# A nanobody against a DUF3168 protein

The surface we are looking at consists of a helical stretch, the loop that follows it and a nearby strand. It belongs to our target, a DUF3168 domain-containing protein from Bacteroides reticulotermitis, and the binder covering it was a nanobody of 123 residues.

Here is the target: MAQAFPRSKVLRYLDSRLSGISKVYTSNRPTATEPAENFIVIDLPGTMLDTGAYFDSALRIDLFQKDRQGGLEATDKLETLMQSVMGLFPIVNKDLRFRAISPRLVAGGSDDKGFHYLMIYATIIID

And here is the starting nanobody: QVQLQESGGGLVQPGGSLRLSCAASGDDISGYSMGWYRQAPGHQRELVAVKNSGGATLYTESVKGRFTISRDNARKMVYLQMNSLKPEDTAVYYCNALLVDEYGRANEKGKYWGQGTQVTVSS

Numbering runs sequentially along each chain, with no antibody scheme. Every structure and binding effect I describe was inferred by computation, and none was measured.

At the start, the nanobody's CDR2 lay over target Met82, Met86 and Phe89 and reached the strand. CDR1 and CDR3 met at target Gln83, while framework Arg45 formed a salt bridge with target Glu79. A script made each set of replacements on the best design so far, and only predicted improvements were carried forward.

## The methionine patch and the helix

The first design combined Leu58Phe/Leu98Ile. Binder Leu58, in CDR2, rested against target Met82, Met86, Pro103, Arg104 and Leu105, which I'll call the methionine patch. Binder Leu98, in CDR3, lay against target Thr80 and Gln83. Predicted binding with this pair worsened greatly. Ile98 kept leucine's partners, but Phe58 held only Met86 and Pro103, and binder Asn52 let go of Met86. The ring may have fitted poorly, though we cannot separate the two replacements.

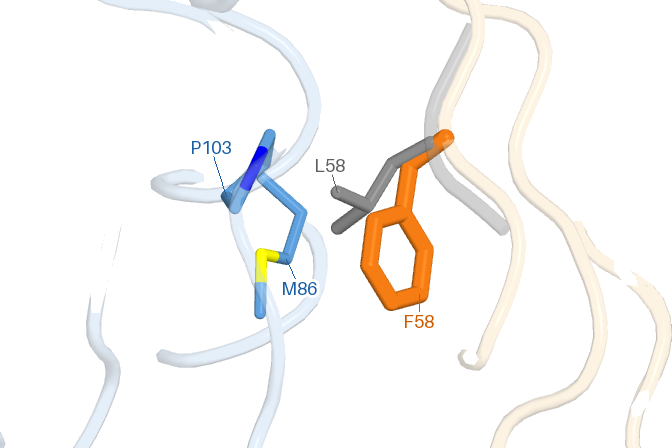
Leu58Phe beside target Met86 and Pro103, with the old binder laid onto the new pose, the old side chain gray, the new one orange and target residues blue. Each close-up shows one of several predicted models, with close polar atoms joined by dashes; the text goes by what most predictions agree on, which may be fewer bonds.

Next came Val100Ile, at a CDR3 valine that only grazed target Gln83, Ser84 and Gly87. Were it adopted, the prediction said, the target would be held about equally tightly. Isoleucine settled against Gln83, but binder Val50 lost its packing there and Asn52 its packing on target Met86, perhaps cancelling the gain. Valine stayed.

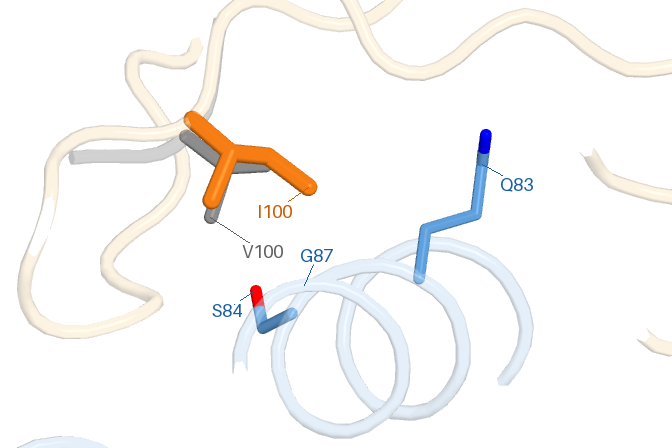
Val100Ile with target Gln83, Ser84 and Gly87.

Leu58Lys replaced the leucine on the methionine patch. With it applied, modelled binding was sharply reduced. No reliable pose emerged, so I can only infer that a charged side chain was costly to bury on this largely nonpolar surface.

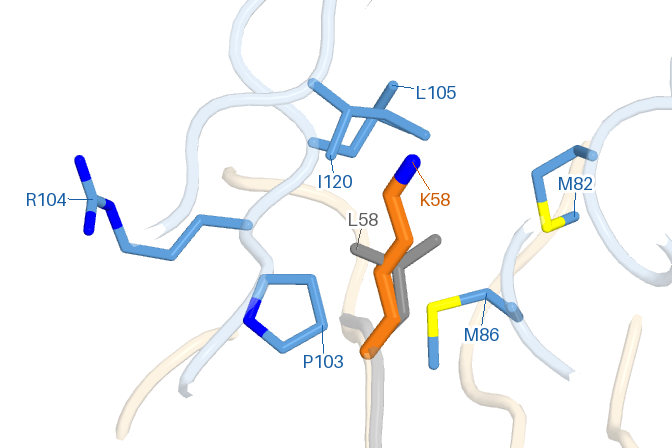
Leu58Lys laid onto the earlier pose, among target Met82, Met86, Pro103, Arg104, Leu105 and Ile120.

## The loop and the strand

Ala56Trp enlarged a CDR2 residue that leaned on target Phe89. Computed affinity decreased relative to the best design so far. Tryptophan kept Phe89 and also reached target Pro90, Ile101, Ser102 and Pro103. These contacts don't explain the loss, and they remind us that touching more of the target need not help.

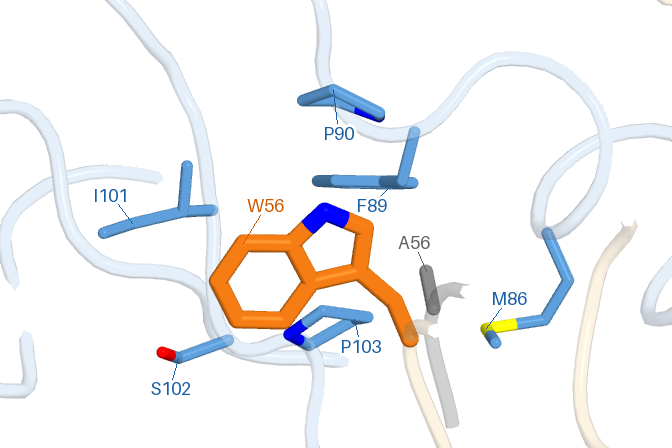
Ala56Trp with target Met86, Phe89, Pro90, Ile101, Ser102 and Pro103.

Thr57Ser/Tyr59Asn changed both neighbours of binder Leu58. The threonine had brushed target Met86 and Pro103, and the tyrosine target Leu105. Judged against the best design so far, this variant's predicted hold was looser. Asn59 made a backbone-to-backbone hydrogen bond with Leu105, while Leu58 traded target Met82 for Ile120. Either replacement may have nudged the leucine out of place.

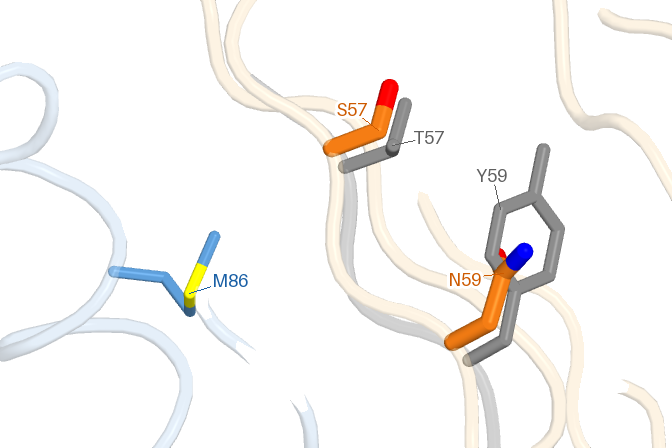
Thr57Ser/Tyr59Asn near target Met86.

## Polar and nonpolar sides of the helix

In Ser33Arg/Gly104Arg, the binder's CDR1 serine had hydrogen-bonded to target Gln83, and the backbone of its CDR3 glycine to target Ser84. Once both were replaced, the binder was expected to grip far more loosely. It could not be placed with confidence. One or both arginines probably lacked room against the helix.

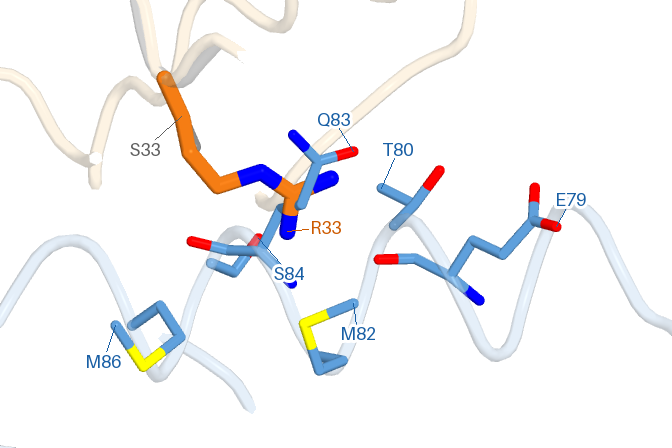
Ser33Arg laid onto the earlier pose, with target Glu79, Thr80, Met82, Gln83, Ser84 and Met86.

Leu58Tyr/Leu98Ile returned to the leucines on the methionine patch and on target Thr80 and Gln83. Computed binding with this combination worsened greatly, and the pose was too uncertain to read. Tyrosine's bulk and hydroxyl might suit the patch badly, but the isoleucine could also have contributed.

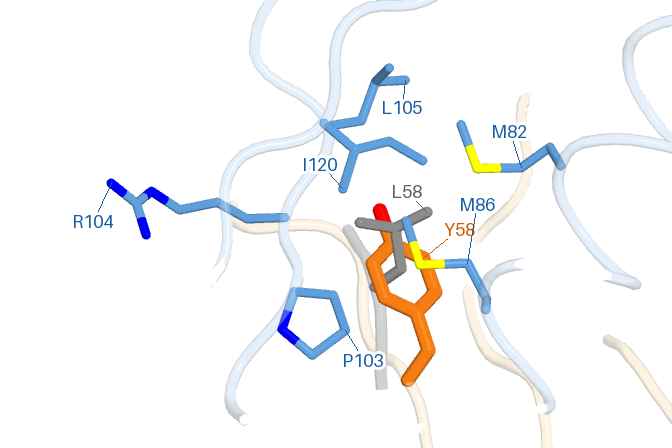
Leu58Tyr among target Met82, Met86, Pro103, Arg104, Leu105 and Ile120.

Gly35Ser added a side chain where CDR1 only skimmed target Gln83. If it were adopted, the target was predicted to be held much more weakly. Serine did hydrogen-bond to Gln83, but binder Asn96 lost its own bond there. Binder Asn52 and Leu58 also lost packing on target Met86 and Met82, respectively. Even this small addition seems to have crowded the arrangement around the glutamine.

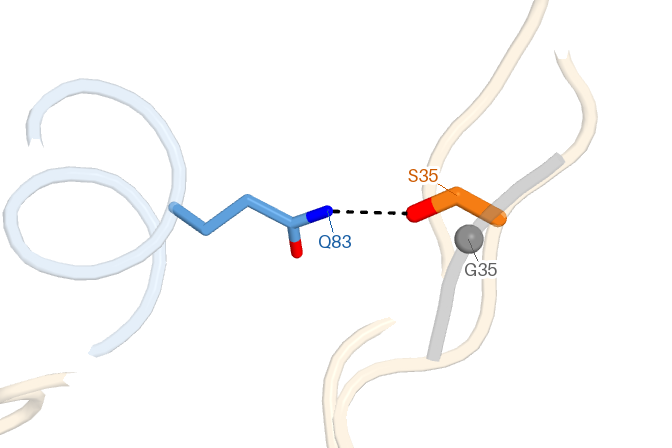
Gly35Ser beside target Gln83.

Lys111Asp reversed the charge of a CDR3 residue that hydrogen-bonded to target Thr80 and the backbone of Asp76. With it applied, predicted binding was greatly reduced, and no dependable pose remained. Aspartate is shorter, cannot donate those bonds, and was probably repelled by target Asp76 and Glu79.

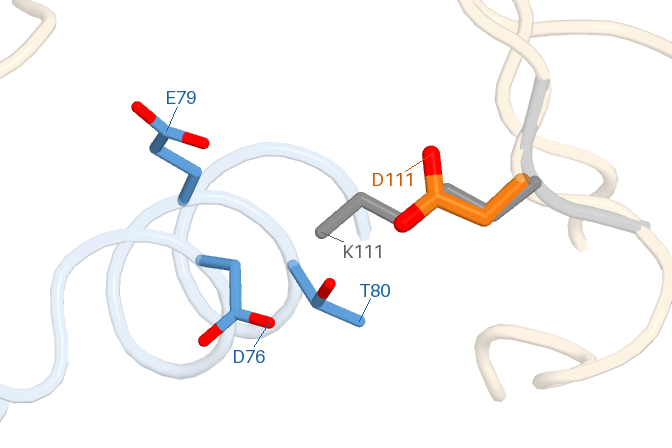
Lys111Asp laid onto the earlier pose, near target Asp76, Glu79 and Thr80.

## The CDR3 rim and the CDR2 face

Tyr103Asn/Glu108Gly altered a binder tyrosine in faint contact with target Arg17, Ile21 and Leu88, and a glutamate with no lasting partner. Computed affinity roughly matched that of the best design so far, which stayed in place. Asn103 just grazed Leu88, and binder Arg105 came to rest on target Gly20. Neither original side chain appears to have contributed much.

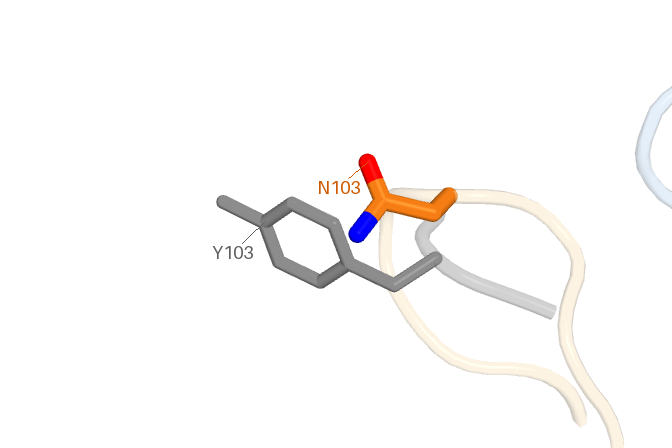
Tyr103Asn, with the old binder laid onto the new pose and no target residue near enough to draw.

Now consider Val50Tyr/Leu58Met. Binder Val50 sat against target Met82 and Gln83, beside Leu58 on the methionine patch. Compared with the best design so far, the modelled hold was far looser. Tyr50 lay on target Gln83 and Met86, and Met58 exchanged target Leu105 for Ile120. Binder Ser33 lost its bond to Gln83, and Leu98 left target Thr80. The tyrosine may have crowded the helix, though neither replacement was tried alone.

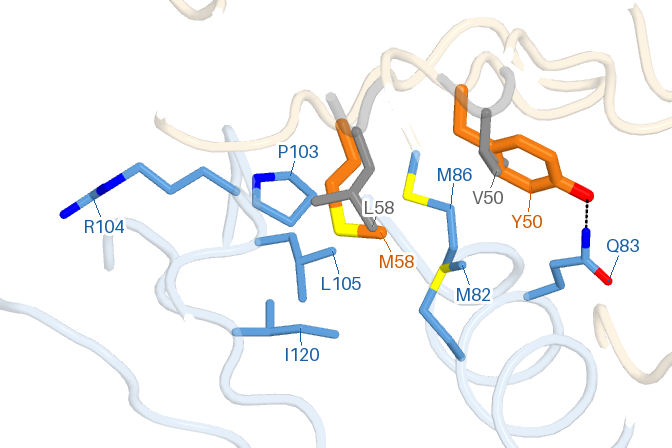
Val50Tyr/Leu58Met with target Met82, Gln83, Met86, Pro103, Arg104, Leu105 and Ile120.

Thr57Ile/Glu102Gly involved two lightly engaged binder residues, the threonine near target Met86 and Pro103 and the glutamate near target Arg17 and Leu88. Once it was made, the binder was expected to grip more loosely. The same faint contacts persisted, binder Glu108 gained a hydrogen bond to target Thr80, and Asn52 lost its packing on Met86. That loss might matter, but the contacts offer no clear explanation.

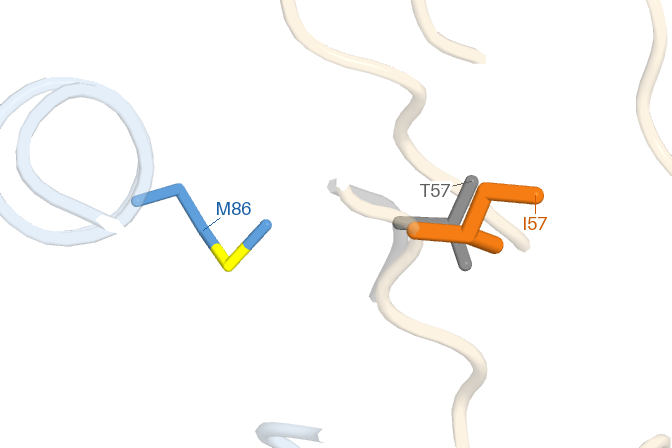
Thr57Ile beside target Met86.

Ser53Ala/Gly54Lys changed two CDR2 residues that had no consistent contact with the target. Predicted binding with this pair improved, and it succeeded the starting nanobody as the best design so far. Ala53 still had no steady partner. Lys54 hydrogen-bonded to the backbone of target Leu88 and lay against Pro90, although it approached the like charge of target Arg17. Lysine's reach into the loop is a plausible reason, but we cannot exclude a contribution from alanine.

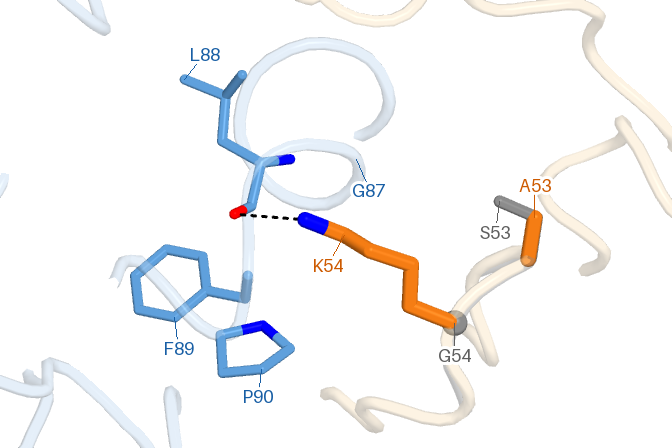
Ser53Ala/Gly54Lys with target Gly87, Leu88, Phe89 and Pro90.

On that new background, Ser33Pro/Lys54Ser replaced the serine bonded to target Gln83 and the lysine reaching target Leu88 and Pro90. Were it adopted, the target would be held far more weakly, according to the prediction. There was no trustworthy pose to inspect. Proline lacks serine's hydroxyl and restricts the backbone, while serine lacks lysine's reach, so either could have been responsible.

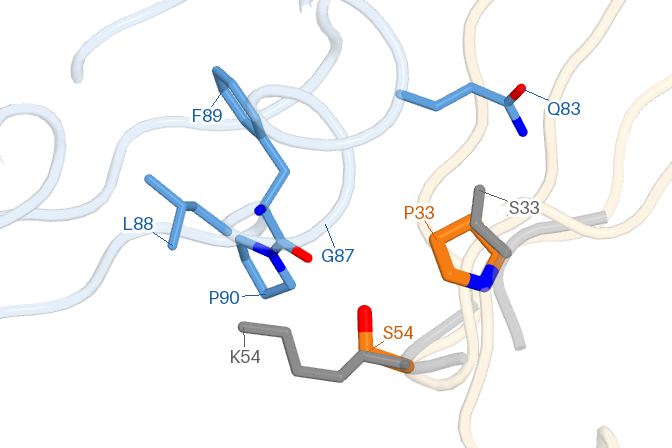
Ser33Pro/Lys54Ser laid onto the earlier pose, with target Gln83, Gly87, Leu88, Phe89 and Pro90.

## From the strand across to the helix

Leu58Gln put an amide where leucine covered the methionine patch. With it applied, computed binding was greatly reduced, and the binder's placement became uncertain. Glutamine is close to leucine in size, which suggests that polarity was the difficulty here.

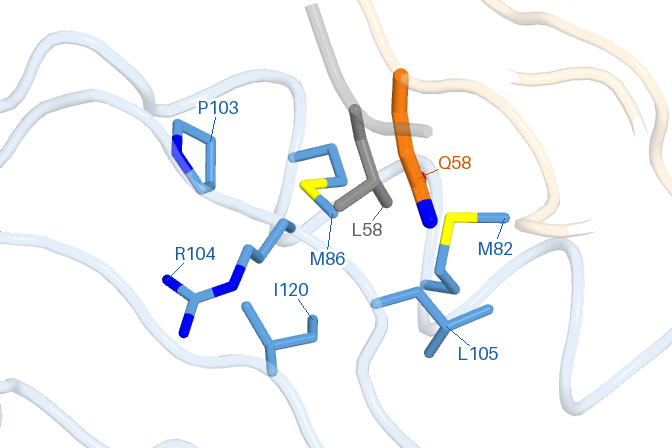
Leu58Gln among target Met82, Met86, Pro103, Arg104, Leu105 and Ile120.

Leu58Thr/Tyr103Phe changed that same leucine and the CDR3 tyrosine skimming target Arg17, Gly20, Ile21 and Leu88. Predicted affinity fell far below that of the best design so far. Thr58 packed only against target Met86 and Pro103, hydrogen-bonding to the proline's backbone, and Phe103 remained peripheral. Binder Val50 lost both target methionines. A new salt bridge from binder Lys111 to target Glu79 apparently could not offset the thinner packing.

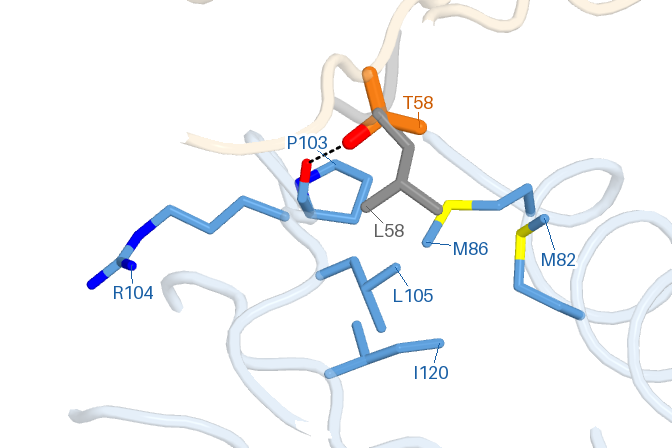
Leu58Thr from the paired design, with target Met82, Met86, Pro103, Arg104, Leu105 and Ile120.

Then came Leu58Thr alone, again on the methionine patch. Judged against the best design so far, its modelled hold was looser, though by less than the pair's. Threonine reached only target Met86 and Arg104, and binder Val50 lost Met86. It was probably too short and polar to fill leucine's place. The comparison also suggests that Tyr103Phe added to the previous loss.

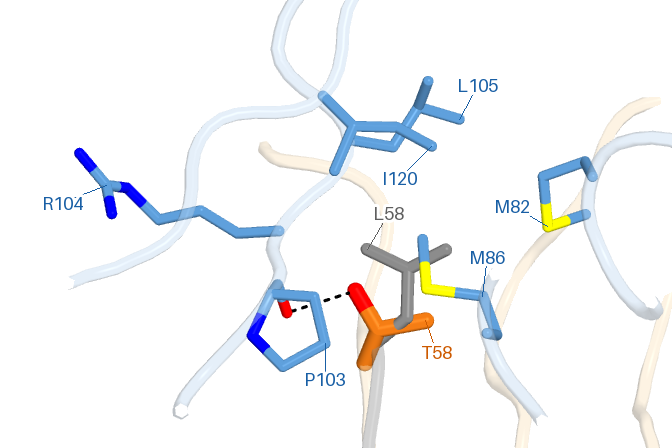
Leu58Thr alone, with target Met82, Met86, Pro103, Arg104, Leu105 and Ile120.

Leu98Tyr replaced the CDR3 leucine resting on target Thr80 and Gln83. Once it was made, the binder was expected to grip more tightly than the best design so far, and it was kept. Tyrosine retained both partners and added target Glu79. Binder Ala106 and Lys64 gained packing on target Gln83 and Arg104, respectively. Binder Lys54 bonded to the backbone of target Gly87 and was no longer near Arg17, although Val50 lost both methionines. The ring's broader coverage of the helix probably helped.

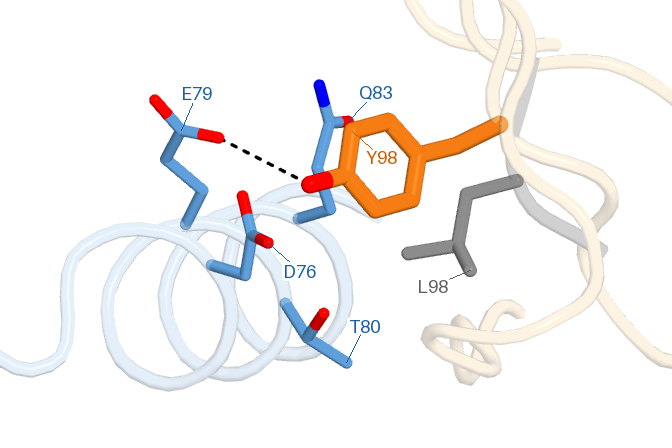
Leu98Tyr with target Asp76, Glu79, Thr80 and Gln83.

## The whole interface

The best design overall carried Ser53Ala/Gly54Lys/Leu98Tyr. Its interface was modelled with confidence, and its predicted binding was far better than at the start.

Here is its sequence: QVQLQESGGGLVQPGGSLRLSCAASGDDISGYSMGWYRQAPGHQRELVAVKNAKGATLYTESVKGRFTISRDNARKMVYLQMNSLKPEDTAVYYCNAYLVDEYGRANEKGKYWGQGTQVTVSS

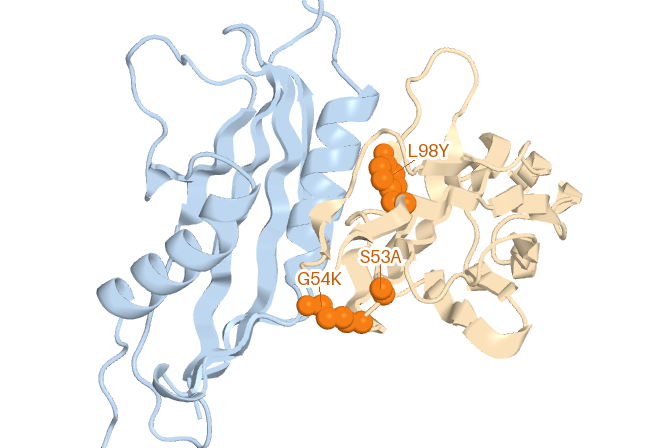
The final complex, with the target pale blue, the binder pale orange and the side chains that differ from the start as orange spheres.

So what does this target want? On the methionine patch, the predictions favored leucine at binder position 58. Lysine, glutamine and threonine each did worse alone. Designs with phenylalanine, tyrosine or methionine there also lost, though always with a second replacement.

Around target Gln83, they favored keeping the binder's small Ser33 and Gly35, with Val50 alongside and a broad tyrosine at 98. Near target Asp76 and Glu79, the preferred designs kept positive partners, Arg45 and Lys111. At the loop they kept the hydrogen-bonding Asn52 and a small Ala56, and added Ala53 together with a long Lys54.

The predictions argued against polarity at 58, a negative charge at 111, tryptophan at 56, and new contacts that displaced the existing hydrogen bonds to target Gln83.